The starting design was a nanobody (VHH) set against a mostly helical patch of a Clostridium protein annotated as a conserved domain protein.

Target sequence, possibly a single domain: MPNKKIKEEIAMSKRELLKLFQVSQEVGLPLSTIQKHVREGKLKAKKNGREYLVTRIDLNSYLGIESNEDALKKDLEIANLKNKVKTYEYQLKNIKNMINNLDNIIEM

Starting nanobody: EVQLVESGGGLVQAGGSLRLFCAASGFTVSNYNMAWLRQAPGKRREWVALIFKDGSTDYADSVKDRFTISRDNAKNTVSLQMNSLKPEDTAIYFCARYLPYGGQLWGQGTQVTVSS

Structure prediction before any mutation:
């Protein structure tokens, strides 16, 4: 298990500023593609000496993610849970109908 | 519910063409950057193509000029036209939307098999 200090370093890295290599690893795109998208203006980055740095806000914009990501995650979880409840209710109704059909057959 | 469903996969001879479709529900595809990924047997999942919200596109070097990603906003779908297929293109193809912190939402995938 990763220790608390390592988890805090990872979380802090993801919350503040990212190097282009870190962006590449997080989003699963080649570094050369990330560099291309910086040159094209698709990914906003600020030059700091010899390297580019990307804020979390600009990375989210690049990915097309809503600015209120916690609310979006909660909305998605709520929608998924509601759909699961509807599915279980439908399955239960089908089971009840099957039991009723079996009762009819036996009484025939 | 937020869902992605890929379709259009199948068996095709090398040099042939195939069109994959991705149906999205629970969100509007034009509000997000959308991608196609693929995973060949025994290999890691790799990025194939990306379409930005503004409609611009980019491709992995291995598929550039052979594959075209597009979007149909009226049908809420993303498509991947695959031409000049090679056996190396054999993989399960996934449609994806990015989530925060390296997350991705994708469907069950659709199998593409290219015979020599």
């Amino acid at each position: 298990m990763p220790n608390k200090k390592i988890k805090e370093e990872i979380a802090m890295s993801k919350r503040e500023l990212l190097k282009l290599f870190q962006v590449s690893q997080e989003v699963g795109l080649p570094l050369s593609t990330i560099q291309k998208h910086v040159r094209e203006g698709k990914l906003k980055a600020k030059k700091n000496g010899r390297e580019y740095l990307v804020t979390r806000i600009d990375l989210n914009s690049y990915l097309g993610i809503e600015s209120n990501e916690d609310a979006l995650k909660k909305d998605l979880e709520i929608a998924n849970l509601k759909n699961k409840v509807k599915t279980y209710e439908y399955q239960l109704k089908n089971i009840k109908n099957m039991i009723n059909n079996l009762d009819n057959i036996i009484e025939m | 519910e937020v869902q992605l469903v890929e379709s259009g996969g199948g068996l095709v001879q090398a040099g042939g063409s195939l069109r994959l479709f991705c149906a999205a529900s629970g969100f509007t595809v034009s509000n997000y950057n959308m991608a196609w990924l693929r995973q060949a047997p025994g290999k890691r999942r790799e990025w194939v193509a990306l379409i930005f919200k503004d409609g611009s596109t980019d491709y992995a070097d291995s598929v550039k000029d052979r594959f075209t990603i597009s979007r149909d906003n009226a049908k809420n779908t993303v498509s991947l036209q695959m031409n000049s297929l090679k056996p190396e293109d054999t993989a399960i193809y996934f449609c994806a939307r990015y989530l925060p912190y390296g997350g991705q939402l994708w469907g069950q995938g659709t199998q593409v098999t290219v015979s020599s």

Residues are numbered sequentially along each chain, without an antibody scheme. The nanobody's CDR2 faced the target's K36, H37 and K42, CDR1 met its Y62 and L63, and CDR3 reached its V27, R56 and I65. Framework residue W47 lay against target L29, P30 and T33.

All structures and binding effects here were computed, not measured in a lab. Each variant was built on the current lead, the best design up to that point, and compared with it.

## Variant 1: F52M

F52, in CDR2, rested against the target's H37, K42 and Y62. With methionine there, the nanobody was predicted to bind worse, and no reliable pose emerged. Methionine is hydrophobic too, but its flexible chain may have filled this spot less firmly.

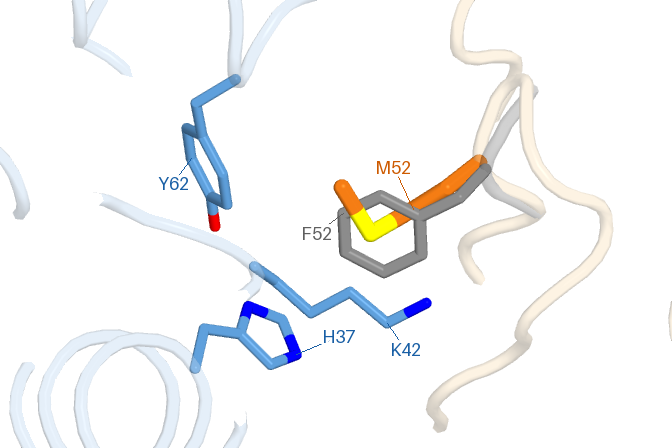
F52M laid onto the earlier pose by target H37, K42 and Y62, with the old side chain gray, the new one orange and target residues blue. In every panel, a dashed line is a polar contact in that particular model; the discussion ignores those that don't recur across predictions.

## Variant 2: Y98F

In CDR3, Y98 hydrogen-bonded to the backbone of target V27 and touched V27 and L63. Removing its hydroxyl left predicted binding about the same, so the lead stayed. The pose shifted and F98 kept only the L63 contact, suggesting that the hydrogen bond was dispensable.

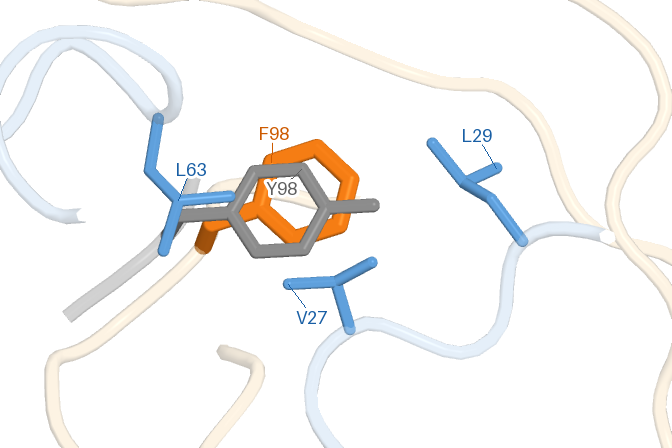
Y98F with target V27, L29 and L63.

## Variant 3: S56N

S56, in CDR2, made a hydrogen bond to target K42. The asparagine variant was less likely to bind, by the model. Asparagine can also accept hydrogen bonds, but perhaps at the wrong reach; without a dependable pose, that remains a guess.

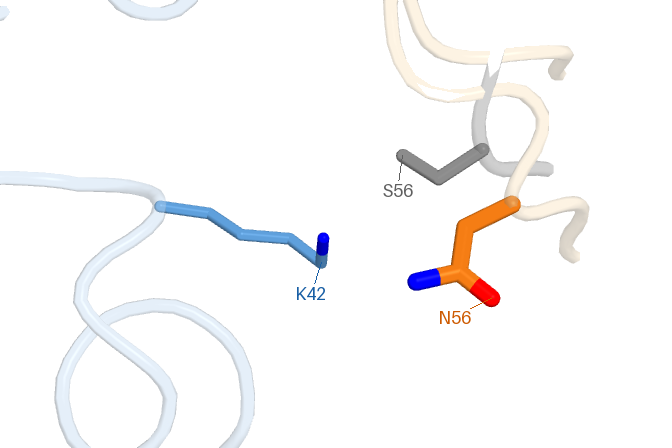
S56N beside target K42.

## Variant 4: Y32F/D54T

Y32 in CDR1 only grazed target G64, while D54 in CDR2 formed a salt bridge with target K42. Predicted binding fell, and the complex could not be placed with confidence. Losing the charge opposite the lysine is a plausible cause, though neither swap was tested alone.

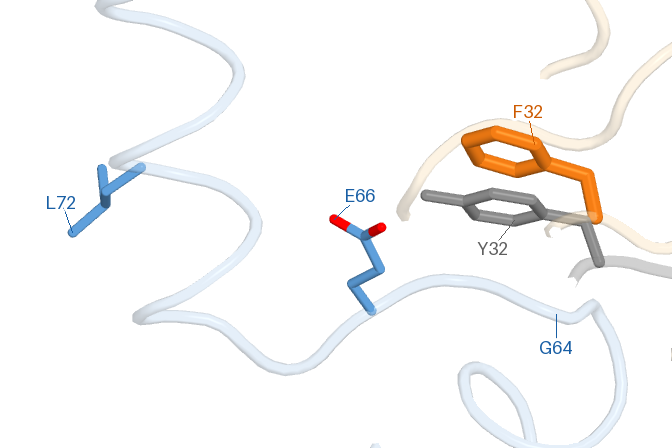
Y32F with target G64, E66 and L72.

## Variant 5: F52Y/P100W

These swaps enlarged F52, which met target H37, K42 and Y62, and CDR3's P100, which lay on target I65. The pair was predicted to bind worse and gave no trustworthy pose. Either the added hydroxyl or the bulky indole might have crowded the interface.

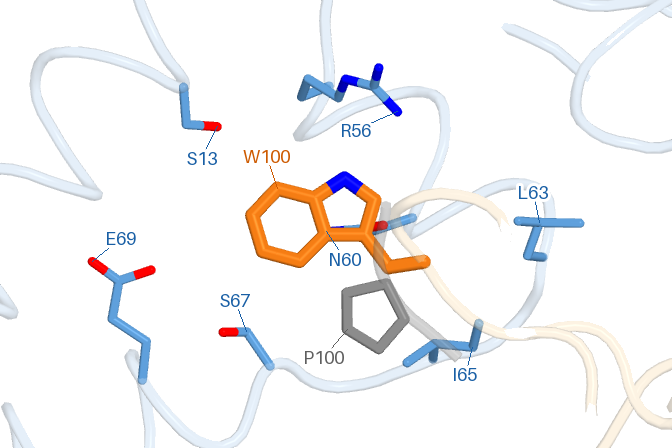
P100W amid target residues including R56, N60, L63 and I65.

## Variant 6: Y98L/P100Y

Both swaps fell in CDR3, where Y98 contacted target V27 and L63 and P100 contacted target I65. By the model, binding became less likely, with no settled pose. Removing one aromatic ring and adding another nearby may have spoiled the loop's fit.

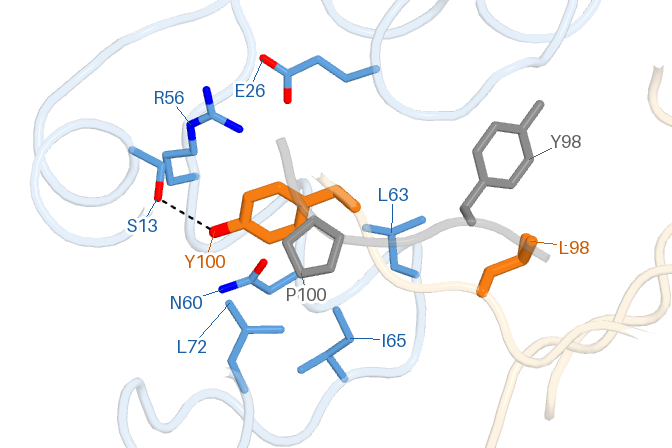
Y98L and P100Y among target residues including E26, R56, L63 and I65.

## Variant 7: D54S/S56K

D54 and S56 both engaged target K42, through a salt bridge and a hydrogen bond respectively. The variant was predicted to bind worse. Its pose was uncertain, but trading a negative charge for a positive one near a lysine would be expected to turn attraction into repulsion.

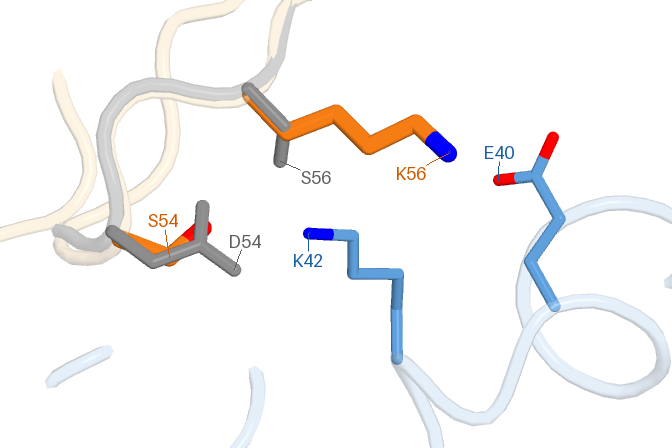
D54S and S56K laid onto the earlier pose near target E40 and K42.

## Variant 8: L99Y/P100S

In CDR3, L99 brushed target I65 and P100 sat against it. Replacing both made the nanobody less likely to bind, by the model. No firm pose resulted, so there were no contacts to explain the drop.

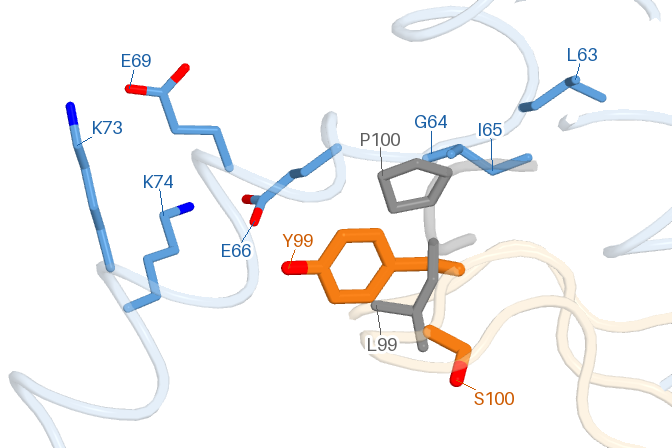
L99Y and P100S near target residues including L63, G64, I65 and E66.

## Variant 9: N33D/Y98F

N33, in CDR1, hydrogen-bonded to the backbone of target Y62 and touched L63; Y98 met target V27 and L63. The prediction was for worse binding, with no reliable pose. Since Y98F alone had been neutral, suspicion falls on N33D, which probably put a poorly solvated charge beside a leucine and a backbone carbonyl.

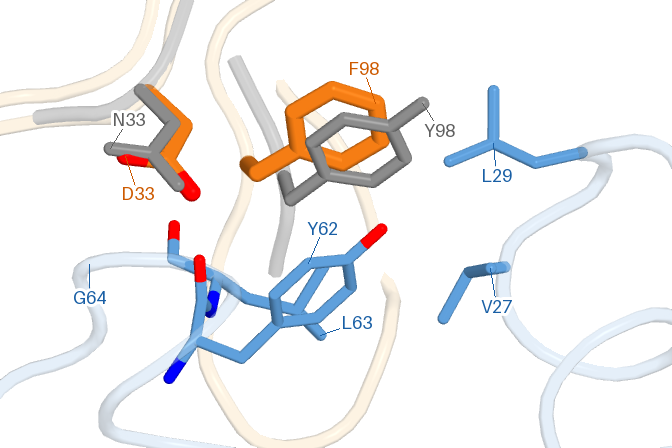
N33D and Y98F laid onto the earlier pose, with target V27, L29, Y62, L63 and G64.

## Variant 10: D58L

D58, in CDR2, made a salt bridge to target K36 and a hydrogen bond to H37. Leucine here was predicted to bind worse, and the pose became unclear. It can make neither interaction, which likely explains the loss.

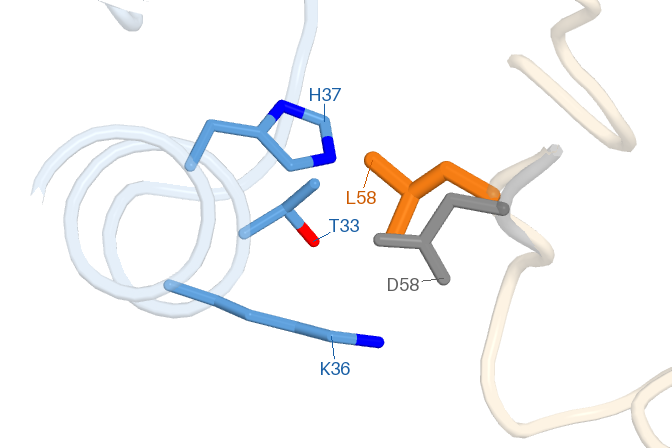
D58L laid onto the earlier pose by target T33, K36 and H37.

## Variant 11: Y32P/P100N

This variant put a proline into CDR1 at Y32, which skimmed target G64, and removed CDR3's P100, which touched target I65. It was predicted to bind better and became the current lead.

The pose shifted, and binder K53 lost its contact with target G64. P32 only brushed target L63 and G64, as N100 did R56, N60 and I65. Such light contacts do not explain the gain. Proline restricts the backbone, so the swaps may have acted through loop shape.

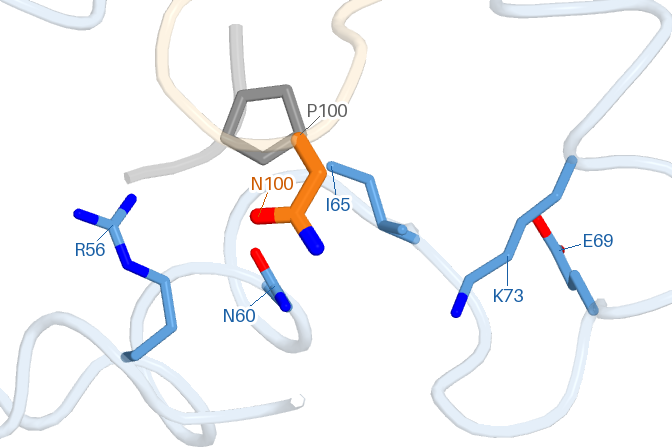
P100N with target R56, N60, I65, E69 and K73.

## Variant 12: S56K/Y98R

Lysine replaced S56, originally a partner of target K42, and arginine replaced Y98, which now simply lay against target V27 and L63. The model made this variant less likely to bind and found no convincing pose. Positive charge plausibly suited neither the neighboring lysine nor the hydrophobic patch.

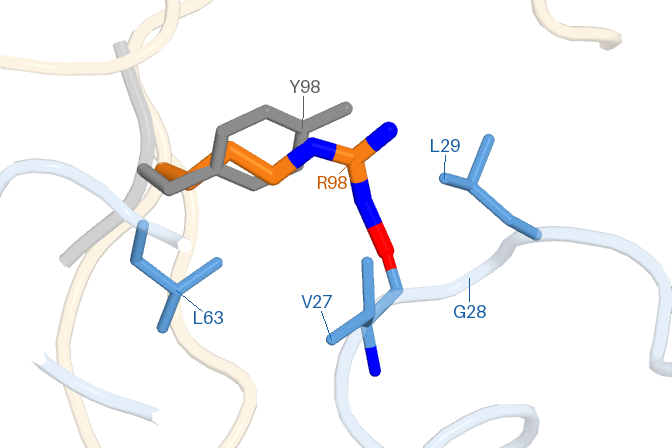
Y98R with target V27, G28, L29 and L63.

## Variant 13: N33L/F52L

N33 hydrogen-bonded to the backbone of target Y62, and both touched target L63 and formed a backbone-to-backbone hydrogen bond with it. F52 still met target H37, K42 and Y62. With two leucines, the nanobody was more likely to bind, by the model, and took over as lead.

L33 gave up the Y62 hydrogen bond but packed against Y62 and L63, keeping the backbone link. L52 retained target H37 and K42. Binder L50 gained target L29, although some contacts elsewhere lapsed and binder D58 came near the like-charged target E40. A hydrophobic residue at 33 probably suits its nonpolar neighbors, but the two swaps share the credit.

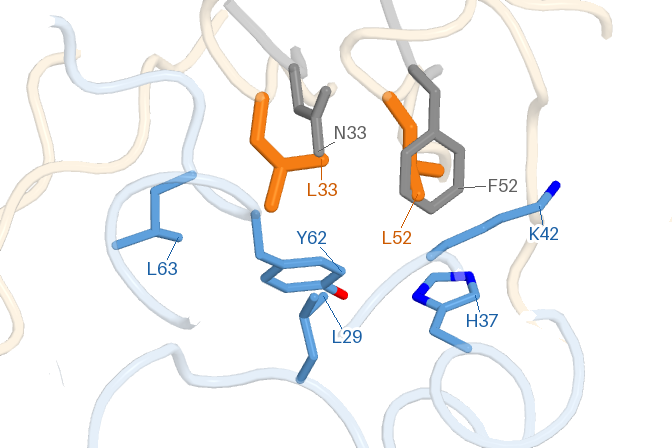
N33L and F52L with target L29, H37, K42, Y62 and L63.

## Variant 14: Q104P

Q104, in CDR3, made only glancing contact with target V27, N80 and N83. Proline improved predicted binding, and this became the current lead.

P104 touched the same residues just as lightly. Elsewhere, binder W47 gained packing and a hydrogen bond with target T33, and binder N31 reached target G64. Binder L52 lost target H37, and binder Y101 lost target E26 and R56. The benefit was probably indirect, perhaps from a stiffer CDR3.

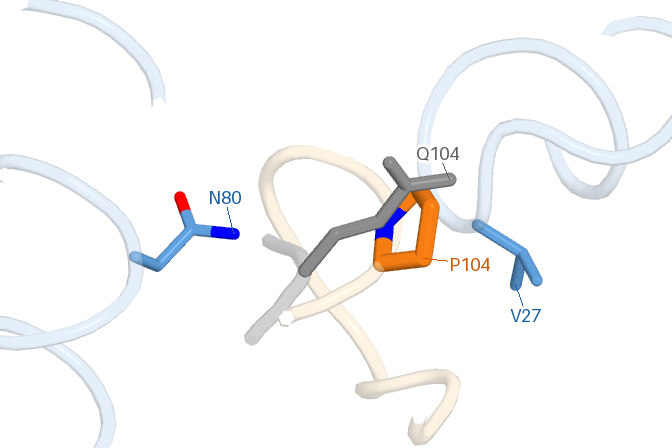
Q104P near target V27 and N80.

## Variant 15: P32M/L99M

P32 lightly touched target L63 and G64, while L99 by now lay against target L76 and N80. The double methionine variant was predicted to bind worse.

In a shifted pose, M32 met target G64 and M99 met target D75. Some contacts appeared elsewhere, but binder V2 left target L76 and A79, and binder N31 left G64. More flexible residues may have held the loops less well.

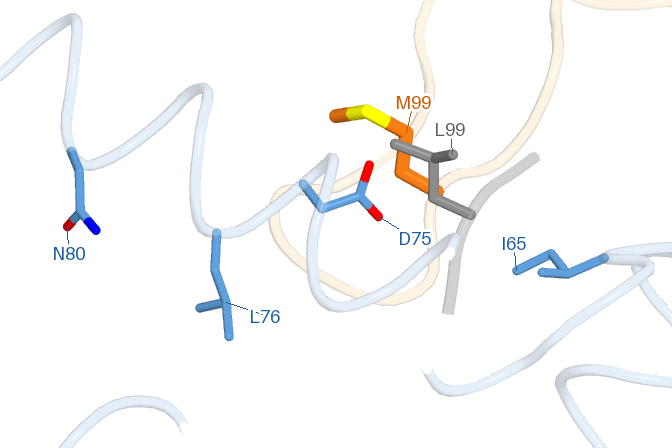
L99M with target I65, D75, L76 and N80.

## Variant 16: P32N/R97K

Here P32, at the edge of target L63 and G64, changed along with CDR3's R97, which formed a salt bridge with target E69 and touched L76. Binding was less likely, by the model.

The pose moved and N32 settled against target G64, but K97 found no stable partner, and binder V2 lost its contacts. Lysine kept the charge yet evidently did not reproduce arginine's interactions here. Losing the proline may also have mattered.

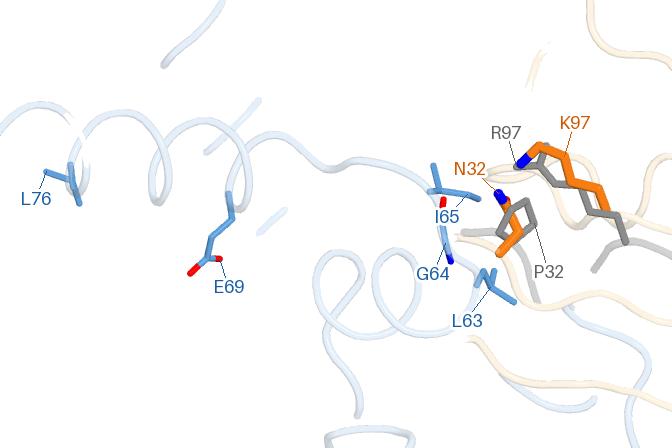
P32N and R97K with target L63, G64, I65, E69 and L76.

## Variant 17: L99S/L105M

In CDR3, L99 contacted target L76 and N80, and L105 contacted target A79 and N80. Predicted binding was essentially unchanged, and the lead stayed.

S99 made only faint contacts, while M105 lay against target L76 and A79 and binder Y101 picked up target K73 and L76. Gains and losses may have canceled, and neither leucine looked essential.

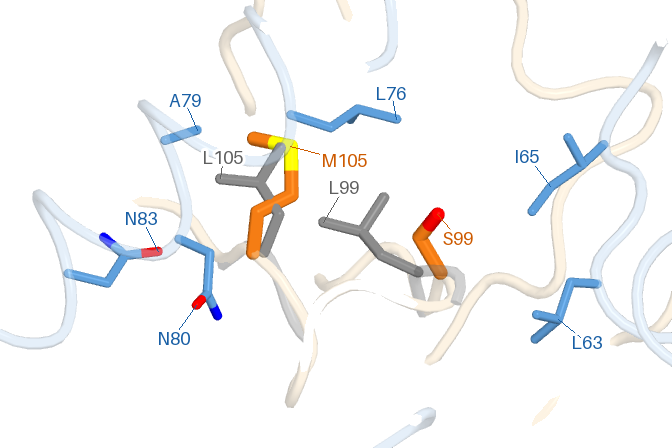
L99S and L105M with target L63, I65, L76, A79, N80 and N83.

## Variant 18: S56W/L105K

S56 by now barely reached target K42, and L105 still rested on target A79 and N80. This variant was predicted to bind better and became the lead.

The pose shifted, and W56 spread across target H37, E40 and K42. Binder D54 regained its salt bridge with K42, and binder L50 met H37. K105 had no lasting contact, and binder V2 left target D75, L76 and A79. Tryptophan's broad ring offers a packing surface that asparagine and lysine lack, making it the likelier contributor, though it was never tested alone.

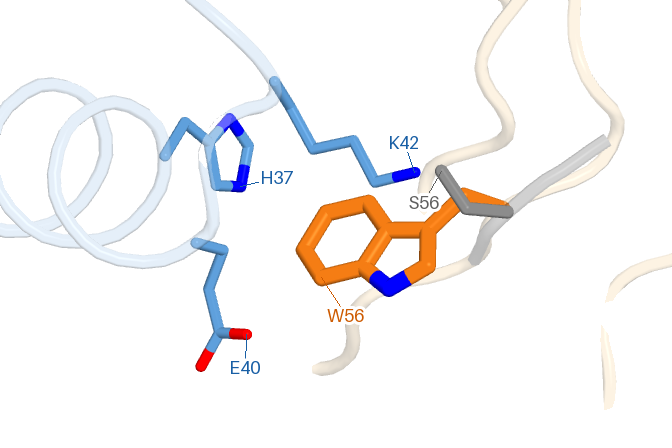
S56W with target H37, E40 and K42.

## The best design

Variant 18 was the best overall, carrying Y32P/N33L/F52L/S56W/P100N/Q104P/L105K. It was predicted to bind far better than the starting nanobody, with a confidently modelled interface.

Final sequence: EVQLVESGGGLVQAGGSLRLFCAASGFTVSNPLMAWLRQAPGKRREWVALILKDGWTDYADSVKDRFTISRDNAKNTVSLQMNSLKPEDTAIYFCARYLNYGGPKWGQGTQVTVSS

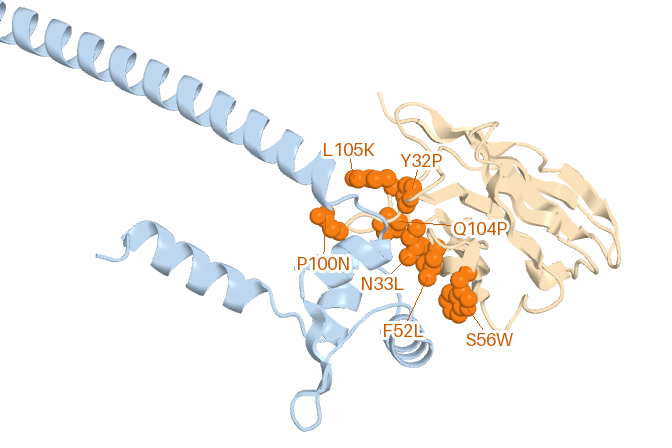
The final complex, with the target pale blue, the nanobody pale orange and side chains that differ from the start as orange spheres.

## What this target wants

Around the target's K36, H37, E40 and K42, the predictions favor acids flanking hydrophobic packing. Binder D54 paired with K42, and D58 with K36 and H37, while L50, L52 and W56 supplied nonpolar surface. Every variant that removed either acid or put lysine at 56 fared worse, as did F52M and S56N on their own.

At the target's Y62 and L63, they favor a hydrophobic side chain at binder position 33, together with a backbone hydrogen bond to L63. Aspartate there looks best avoided. The target's V27 to T33 stretch was covered by aromatics, binder W47 and Y98. Phenylalanine was tolerated at 98, whereas variants with leucine or arginine did worse, each alongside another swap.

Loop shape also seems to count. Binder N100 lay on target I65, and G102 and G103 made backbone hydrogen bonds with target E26. The predictions favor proline at binder position 104 and, less certainly, at 32, though neither made much contact when introduced. Packing against the target's D75 to N80 stretch appeared optional, since the best design gave it up.